Refining a nanobody against a (2Fe-2S) ferredoxin domain

The surface covered by this nanobody consists mainly of the target's final helix and a neighbouring strand, where acidic side chains border a hydrophobic patch. The target is a (2Fe-2S) ferredoxin domain-containing protein from Pseudobdellovibrionaceae. All structures and outcomes described here were computed, and none was measured.

Target sequence: MLKNYNPKFTKGSLFICTKCGKDFSDPKPERAEKLKSDLRSDLKEIDAHKKIRVMTSGCLGLCQKDEQTFAYYPNYGEMEMLSTSDDFKTAKSDILTYIKTKL

Starting nanobody sequence: QVQLVESGGGLVQAGGSLRLSCAASGFTSPILAMAWYRQAPGKEREWVAAIIVDNGETRYADSVKGRFTISRDNAKNTVYLQMNSLKPEDTAVYYCNVLTRNSRGRLHTYWGQGTQVTVSA

This is the structural model for those sequences.
Amino acid sequence: MLKNYNPKFTKGSLFICTKCGKDFSDPKPERAEKLKSDLRSDLKEIDAHKKIRVMTSGCLGLCQKDEQTFAYYPNYGEMEMLSTSDDFKTAKSDILTYIKTKL
Amino acid sequence: QVQLVESGGGLVQAGGSLRLSCAASGFTSPILAMAWYRQAPGKEREWVAAIIVDNGETRYADSVKGRFTISRDNAKNTVYLQMNSLKPEDTAVYYCNVLTRNSRGRLHTYWGQGTQVTVSA
Repeated sequence: MLKNYNPKFTKGSLFICTKCGKDFSDPKPERAEKLKSDLRSDLKEIDAHKKIRVMTSGCLGLCQKDEQTFAYYPNYGEMEMLSTSDDFKTAKSDILTYIKTKL
Repeated sequence: QVQLVESGGGLVQAGGSLRLSCAASGFTSPILAMAWYRQAPGKEREWVAAIIVDNGETRYADSVKGRFTISRDNAKNTVYLQMNSLKPEDTAVYYCNVLTRNSRGRLHTYWGQGTQVTVSA
């Protein structure tokens, strides 16, 4: 019988694919970790770091050339698979804007 | 060609009200959310409010909660920000922001040019 745990993050979890950056035409193997770090900092500044947890994940099963893939798993409701730009500033802006729609 | 056009800014005395509008046009991907941001002189741009298109849910920054109301005209892709009980601290350039999502899940954000709101004591 599986044990049920209450989630620590009140809205959900967001996973940034680590494989995408490694496979860019201009490889960025640290891209997902840099996005995670920056987004966590941005969320803390608006007191949202305990609402949505940004994490990294291995391959998410999406084949997206030169795009940064991520998944959002809400605590309640259906998960979403998404992608954004291979440009760091654009990707960070897109993901942060998306997160703000889920708070 | 995507266009976001803000309007409704101006000068108002503290305690007063303004209604901002942002008309969105030229989008080929569905709009997921529309939002307002603001930037005061010498400050970083900050989020103010958002509305999710699919279900109409709204979100507010703590500093404006209870005073500002975001709403949307579904037929026109126009978002509004009703600003009541304005304070000098609300003085800023207000920016419209749109998030789209295409059928593959690709996100894109767009920014308007901004409209000035000035609240005098």

Residues are numbered sequentially along each chain, without an antibody numbering scheme. In the starting model, the binder's CDR3 loop ran along the target's strand at Ser83 and reached the helix at Asp94, while CDR1 and CDR2 lay near the helix's end. Each round tested a replacement in the best design so far, called the reference.

Round 1. Gly105→Leu changed a CDR3 residue whose backbone hydrogen-bonded to that of the target's Ser83. Predicted binding was far lower, and the variant could not be placed reliably. Glycine fits tight spaces and adopts backbone angles that other residues resist, so leucine may have disrupted the pairing with the strand.

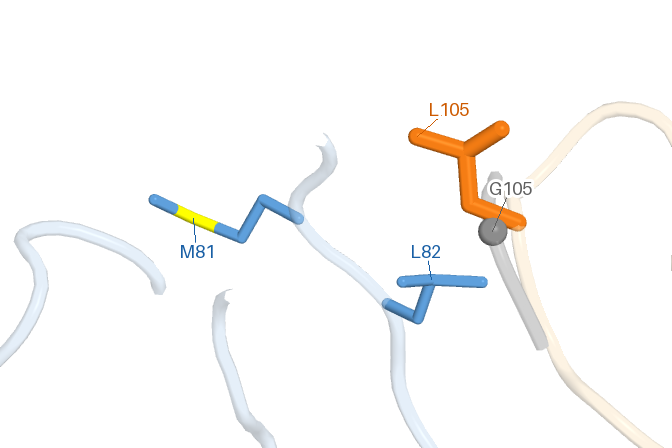
Gly105→Leu near the target's Met81 and Leu82, with the old residue in gray, the new one in orange and target residues in blue. Throughout, dashed lines are the polar contacts of just the one model drawn; only those that persist from model to model count as bonds in the text.

Round 2. Arg104→Gln replaced a CDR3 side chain that made a hydrogen bond to the target's Gln64 and a salt bridge with Glu67. The model suggested much looser binding and offered no dependable arrangement of the complex. Glutamine can donate hydrogen bonds, but it is shorter and neutral, and either difference could have mattered.

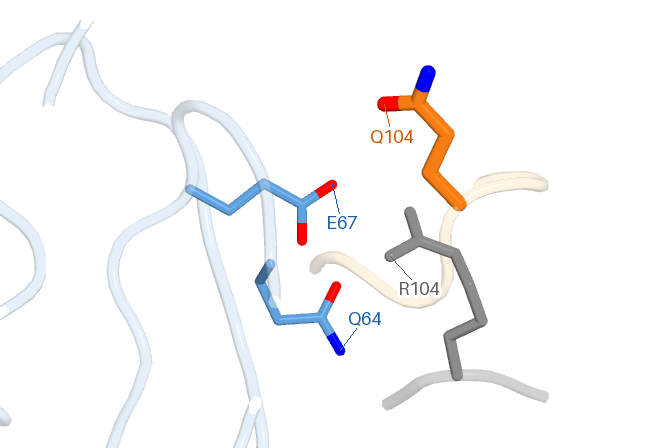
Arg104→Gln, laid onto the reference pose, with the target's Gln64 and Glu67.

Round 3. Arg104→Lys altered the same partner of the target's Gln64 and Glu67. With lysine included, the binder was expected to fall far short of the reference, and its position was again uncertain. Positive charge alone was apparently insufficient, which pointed to arginine's reach or its broad, hydrogen-bonding guanidinium group.

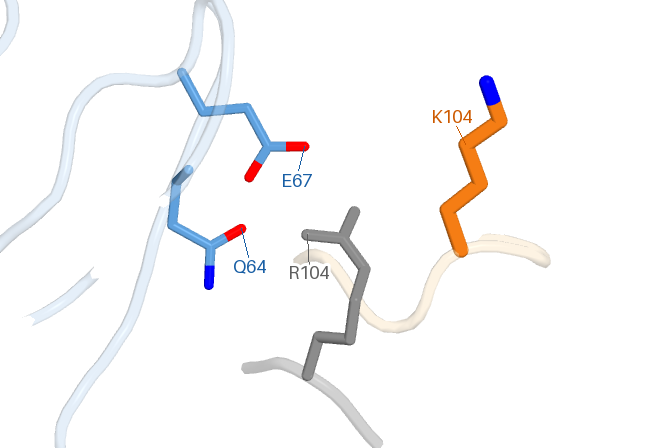
Arg104→Lys, laid onto the reference pose, with the target's Gln64 and Glu67.

Round 4. Leu99→Ala shortened a CDR3 side chain resting against the target's Thr97 and Tyr98. It hurt predicted binding badly, leaving no trustworthy model of the complex. A methyl group probably could not fill the space that leucine occupied against the helix.

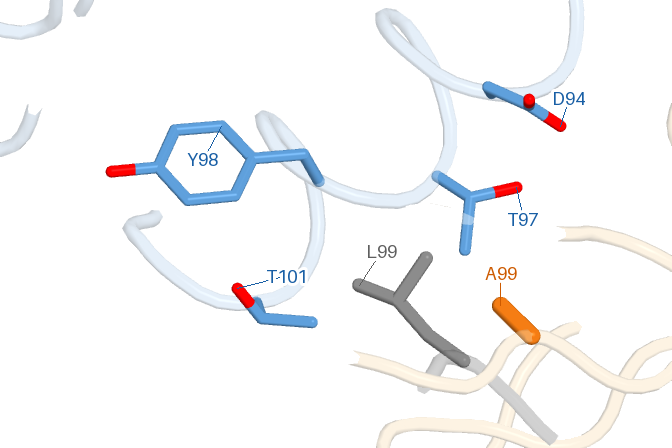
Leu99→Ala with the target's Asp94, Thr97, Tyr98 and Thr101.

Round 5. Arg101→Lys changed a CDR3 residue that formed a salt bridge with the target's Glu80 and lay against Leu82. This binder was predicted to bind more strongly, and it became the reference. Lysine kept the salt bridge and gave up the Leu82 contact. Its slimmer tip may have fitted better, though the contacts alone did not explain the gain.

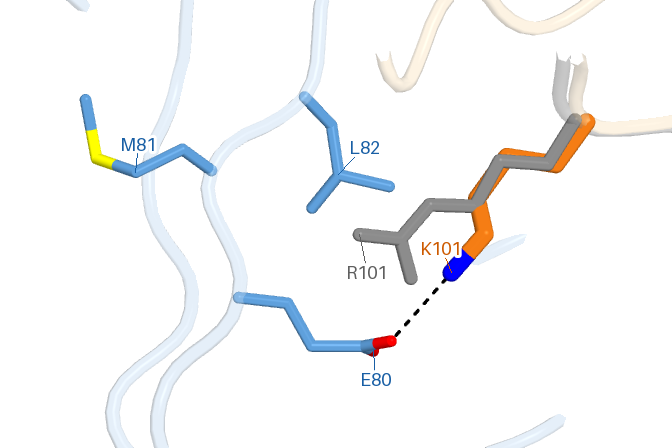
Arg101→Lys with the target's Glu80, Met81 and Leu82.

Round 6. Ala33→Gln enlarged a CDR1 residue that only grazed the target's Thr101. The computed outcome was essentially flat, so alanine stayed. Glutamine made fuller contact with Thr101, perhaps gaining no more than it cost to confine a flexible, polar side chain.

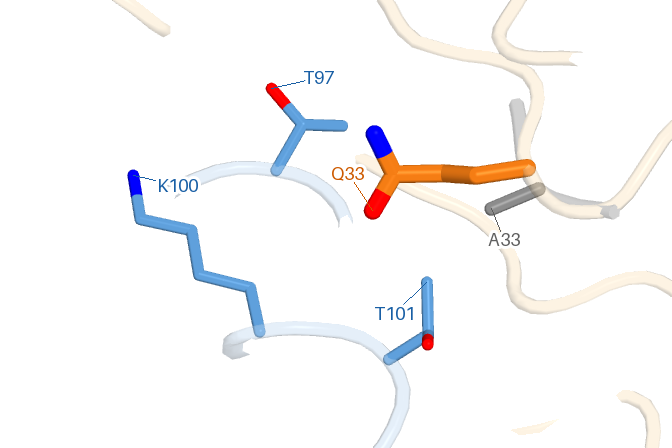
Ala33→Gln with the target's Thr97, Lys100 and Thr101.

Round 7. Ile52→Thr replaced a CDR2 side chain that sat against the target's Thr101. Predicted binding held about steady, and the reference was unchanged. Threonine only brushed Thr101, and the binder's Arg104 lost its hydrogen bond to the target's Gln64. Neither contact seemed decisive in this design.

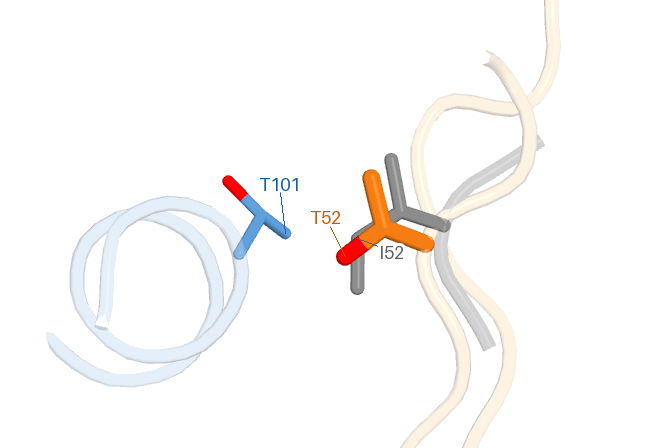
Ile52→Thr with the target's Thr101.

Round 8. Arg59→Phe exchanged a CDR2 residue that hydrogen-bonded to the backbone of the target's terminal Leu103. The modelled complex suggested tighter binding, and this became the reference. The ring lay against the target's Ile46, Lys100 and Leu103, whose hydrocarbon portions plausibly suited an aromatic partner. The binder's Ile52 also gained contact with Lys100, and its Leu99 with Asp94. In exchange, the binder lost the hydrogen bond from Arg104 to Gln64, the contact of Leu107 with Leu82, and the backbone hydrogen bond from Thr109 to Asp94.

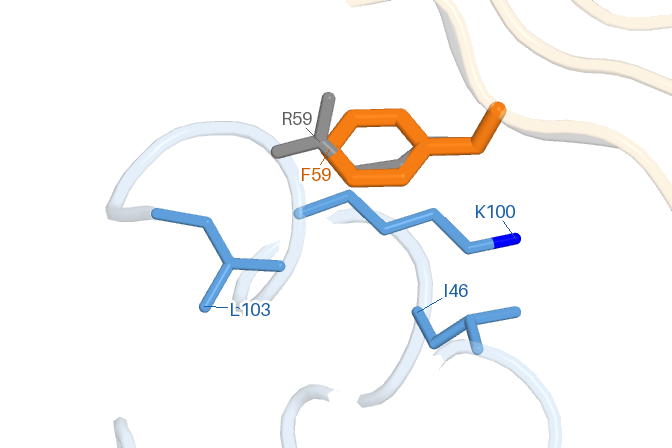
Arg59→Phe, with the old binder laid onto the new pose, beside the target's Ile46, Lys100 and Leu103.

Round 9. Ala33→Gln was tried again, now alongside Phe59, with the alanine lightly touching the target's Thr97 and Thr101. The variant was expected to underperform the reference by a wide margin. Glutamine again met Thr101, but the binder's Ile52 lost contact with the target's Lys100. The fit adopted with Phe59 may have left less room here, making a previously neutral replacement costly.

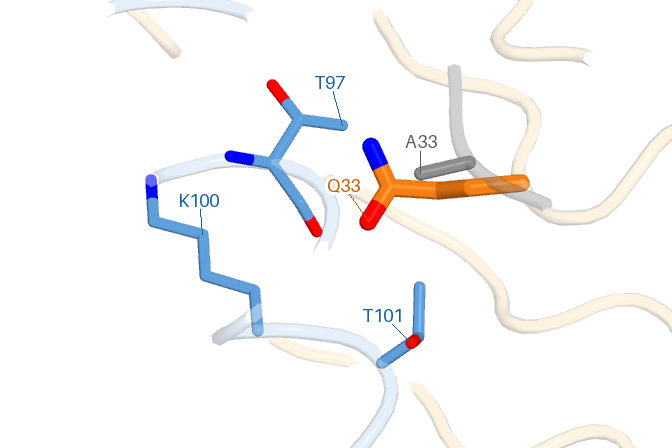
Ala33→Gln with the target's Thr97, Lys100 and Thr101.

Round 10. Phe59→Leu replaced the ring lying against the target's Ile46, Lys100 and Leu103. It hurt predicted binding. Leucine reached only Lys100, which the binder's Ile52 no longer touched, although its Leu107 regained the target's Leu82. Leucine was hydrophobic but probably too small to span the patch.

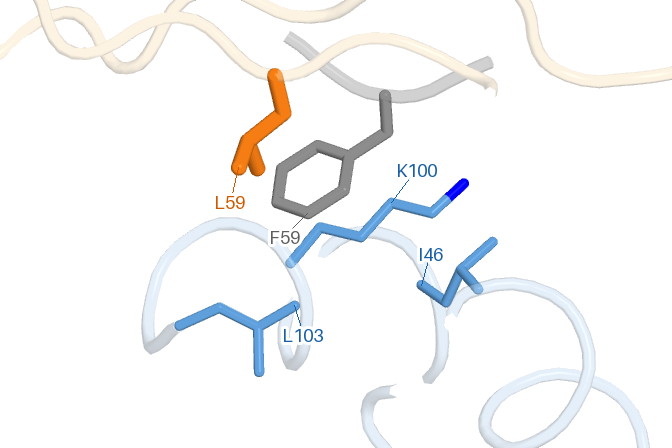
Phe59→Leu with the target's Ile46, Lys100 and Leu103.

Round 11. Leu32→Trp enlarged a CDR1 side chain in glancing contact with the target's Tyr98 and Thr101. This binder was predicted to bind far more weakly, with no reliable placement on the target. The bulky indole may have crowded the helix or distorted CDR1, so a light contact need not mean spare room.

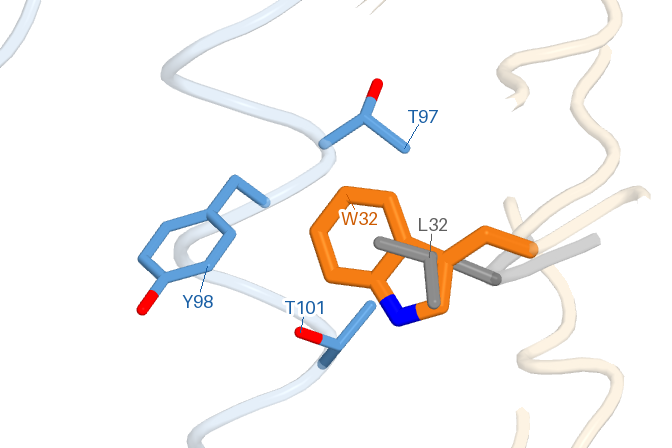
Leu32→Trp with the target's Thr97, Tyr98 and Thr101.

Round 12. Lys101→Asp reversed the charge of the binder residue paired with the target's Glu80. The computed outcome was strongly negative, and no convincing complex emerged. Aspartate likely turned attraction into repulsion, consistent with both lysine and arginine having formed a salt bridge here.

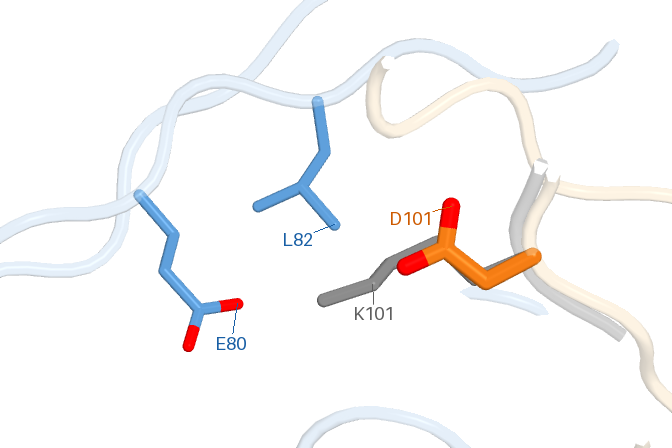
Lys101→Asp with the target's Glu80 and Leu82.

Round 13. Leu99→Gln put a polar side chain where leucine nestled against the target's Asp94, Thr97 and Tyr98. Predicted binding was much lower. Glutamine kept the Thr97 contact and hydrogen-bonded to the backbone of Asp94, but lost Tyr98. Together with round 4, this suggested a need for nonpolar bulk that a hydrogen bond could not replace.

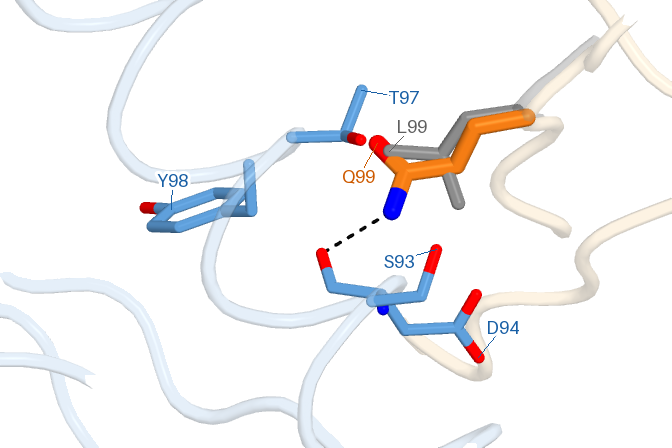
Leu99→Gln with the target's Ser93, Asp94, Thr97 and Tyr98.

Round 14. Ala33→Phe introduced a ring where the binder's alanine skimmed the target's Thr97 and Thr101. The model suggested far looser binding and could not settle on a credible pose. Since both polar and aromatic enlargements were costly alongside Phe59, size was the likely problem.

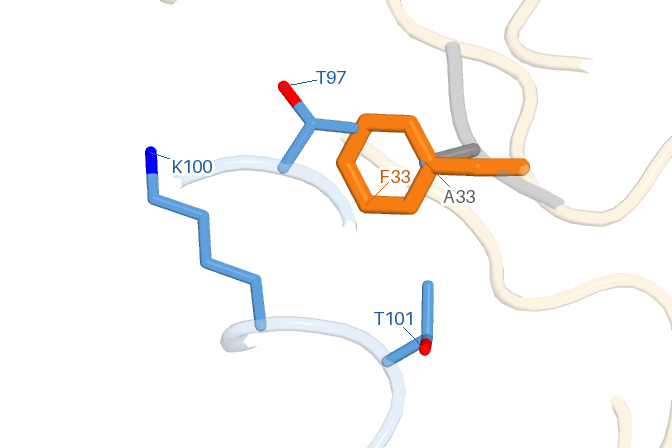
Ala33→Phe with the target's Thr97, Lys100 and Thr101.

Round 15. Phe59→Gln swapped the ring covering the target's Ile46, Lys100 and Leu103 for an amide. With glutamine included, the binder was expected to trail the reference by a long way. Glutamine touched Lys100 and hydrogen-bonded to its backbone, but missed Ile46 and Leu103, while the binder's Ile52 lost Lys100. Being both smaller than phenylalanine and polar probably made it a poor cover for this patch.

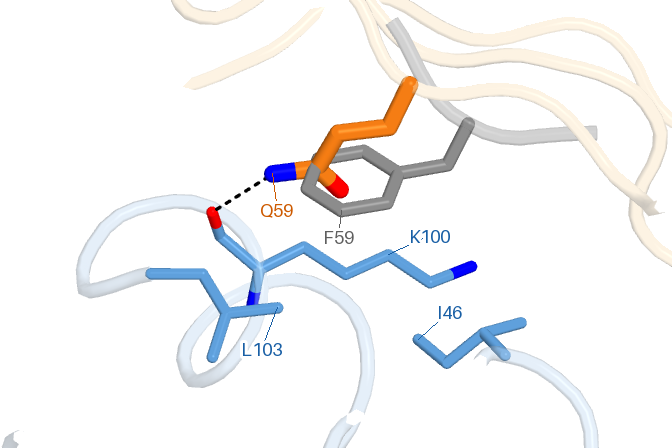
Phe59→Gln with the target's Ile46, Lys100 and Leu103.

Round 16. Thr109→Ser removed a methyl group from a CDR3 residue hydrogen-bonded to the target's Asp94. It helped predicted binding greatly, and the variant became the reference. Serine kept the same hydrogen bond, so the contacts did not account for the gain. Losing the branch may have eased crowding or let the hydroxyl align better.

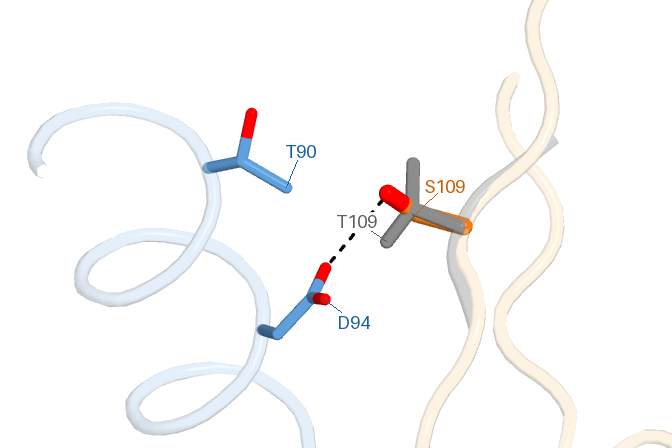
Thr109→Ser with the target's Thr90 and Asp94.

Round 17. Phe59→Arg restored the starting residue where the ring now touched the target's Lys100 and Leu103. This binder was predicted to bind more weakly, so phenylalanine stayed. Arginine touched Leu103 and hydrogen-bonded to its backbone but lost Lys100, while the binder's framework Tyr37 gained a hydrogen bond to the target's Thr97. As in round 8, aromatic contact seemed worth more than the polar alternative.

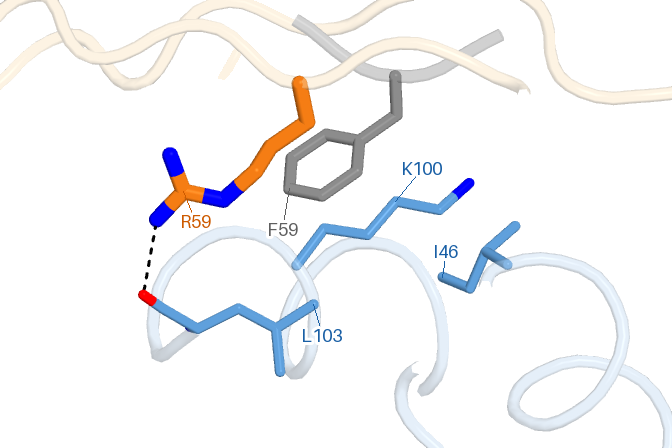
Phe59→Arg with the target's Ile46, Lys100 and Leu103.

The best design was the one from round 16, carrying Arg59→Phe + Arg101→Lys + Thr109→Ser. Its predicted binding was far better than that of the starting nanobody, and its interface was modelled with confidence.

Final nanobody sequence: QVQLVESGGGLVQAGGSLRLSCAASGFTSPILAMAWYRQAPGKEREWVAAIIVDNGETFYADSVKGRFTISRDNAKNTVYLQMNSLKPEDTAVYYCNVLTKNSRGRLHSYWGQGTQVTVSA

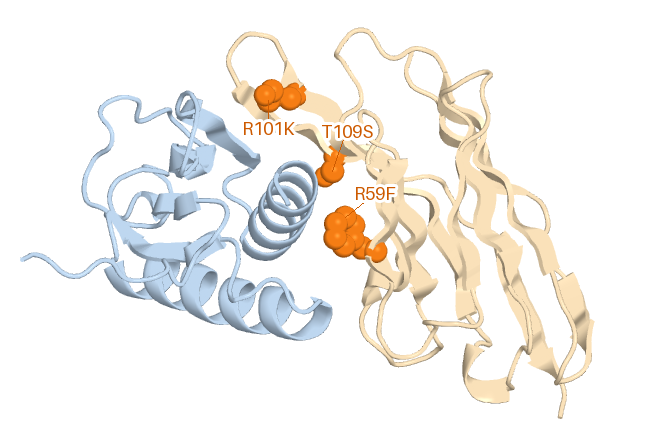
The final complex, with the target in pale blue, the binder in pale orange and the side chains that differ from the start as orange spheres.

Against this target, the predictions favored a CDR3 that paired with the strand and presented nonpolar side chains to the helix. The binder's Gly105 and Leu107 hydrogen-bonded to the backbone of the target's Ser83, while its Leu99 and Leu107 together covered Phe70, Asp94, Thr97 and Tyr98. At the helix's end, binder position 59 did best with an aromatic ring against the target's Lys100 and Leu103.

The target's acidic residues favored specific partners: lysine at binder position 101 for Glu80, and serine at 109 for Asp94. Arginine was preferred at binder position 104 when tested, although it was not among the final model's main contacts. That model also paired the binder's Arg106 with the target's Glu67, its Glu44 with Lys89, and its Trp47 with Ile46 and Lys100, but those positions and Leu107 were never varied.

The predictions argued against added bulk at binder positions 32 and 105, and at 33 once Phe59 was present. They also disfavored a small or polar residue at 99, a negative charge at 101, and giving up the ring at 59 for a smaller side chain or a hydrogen bond.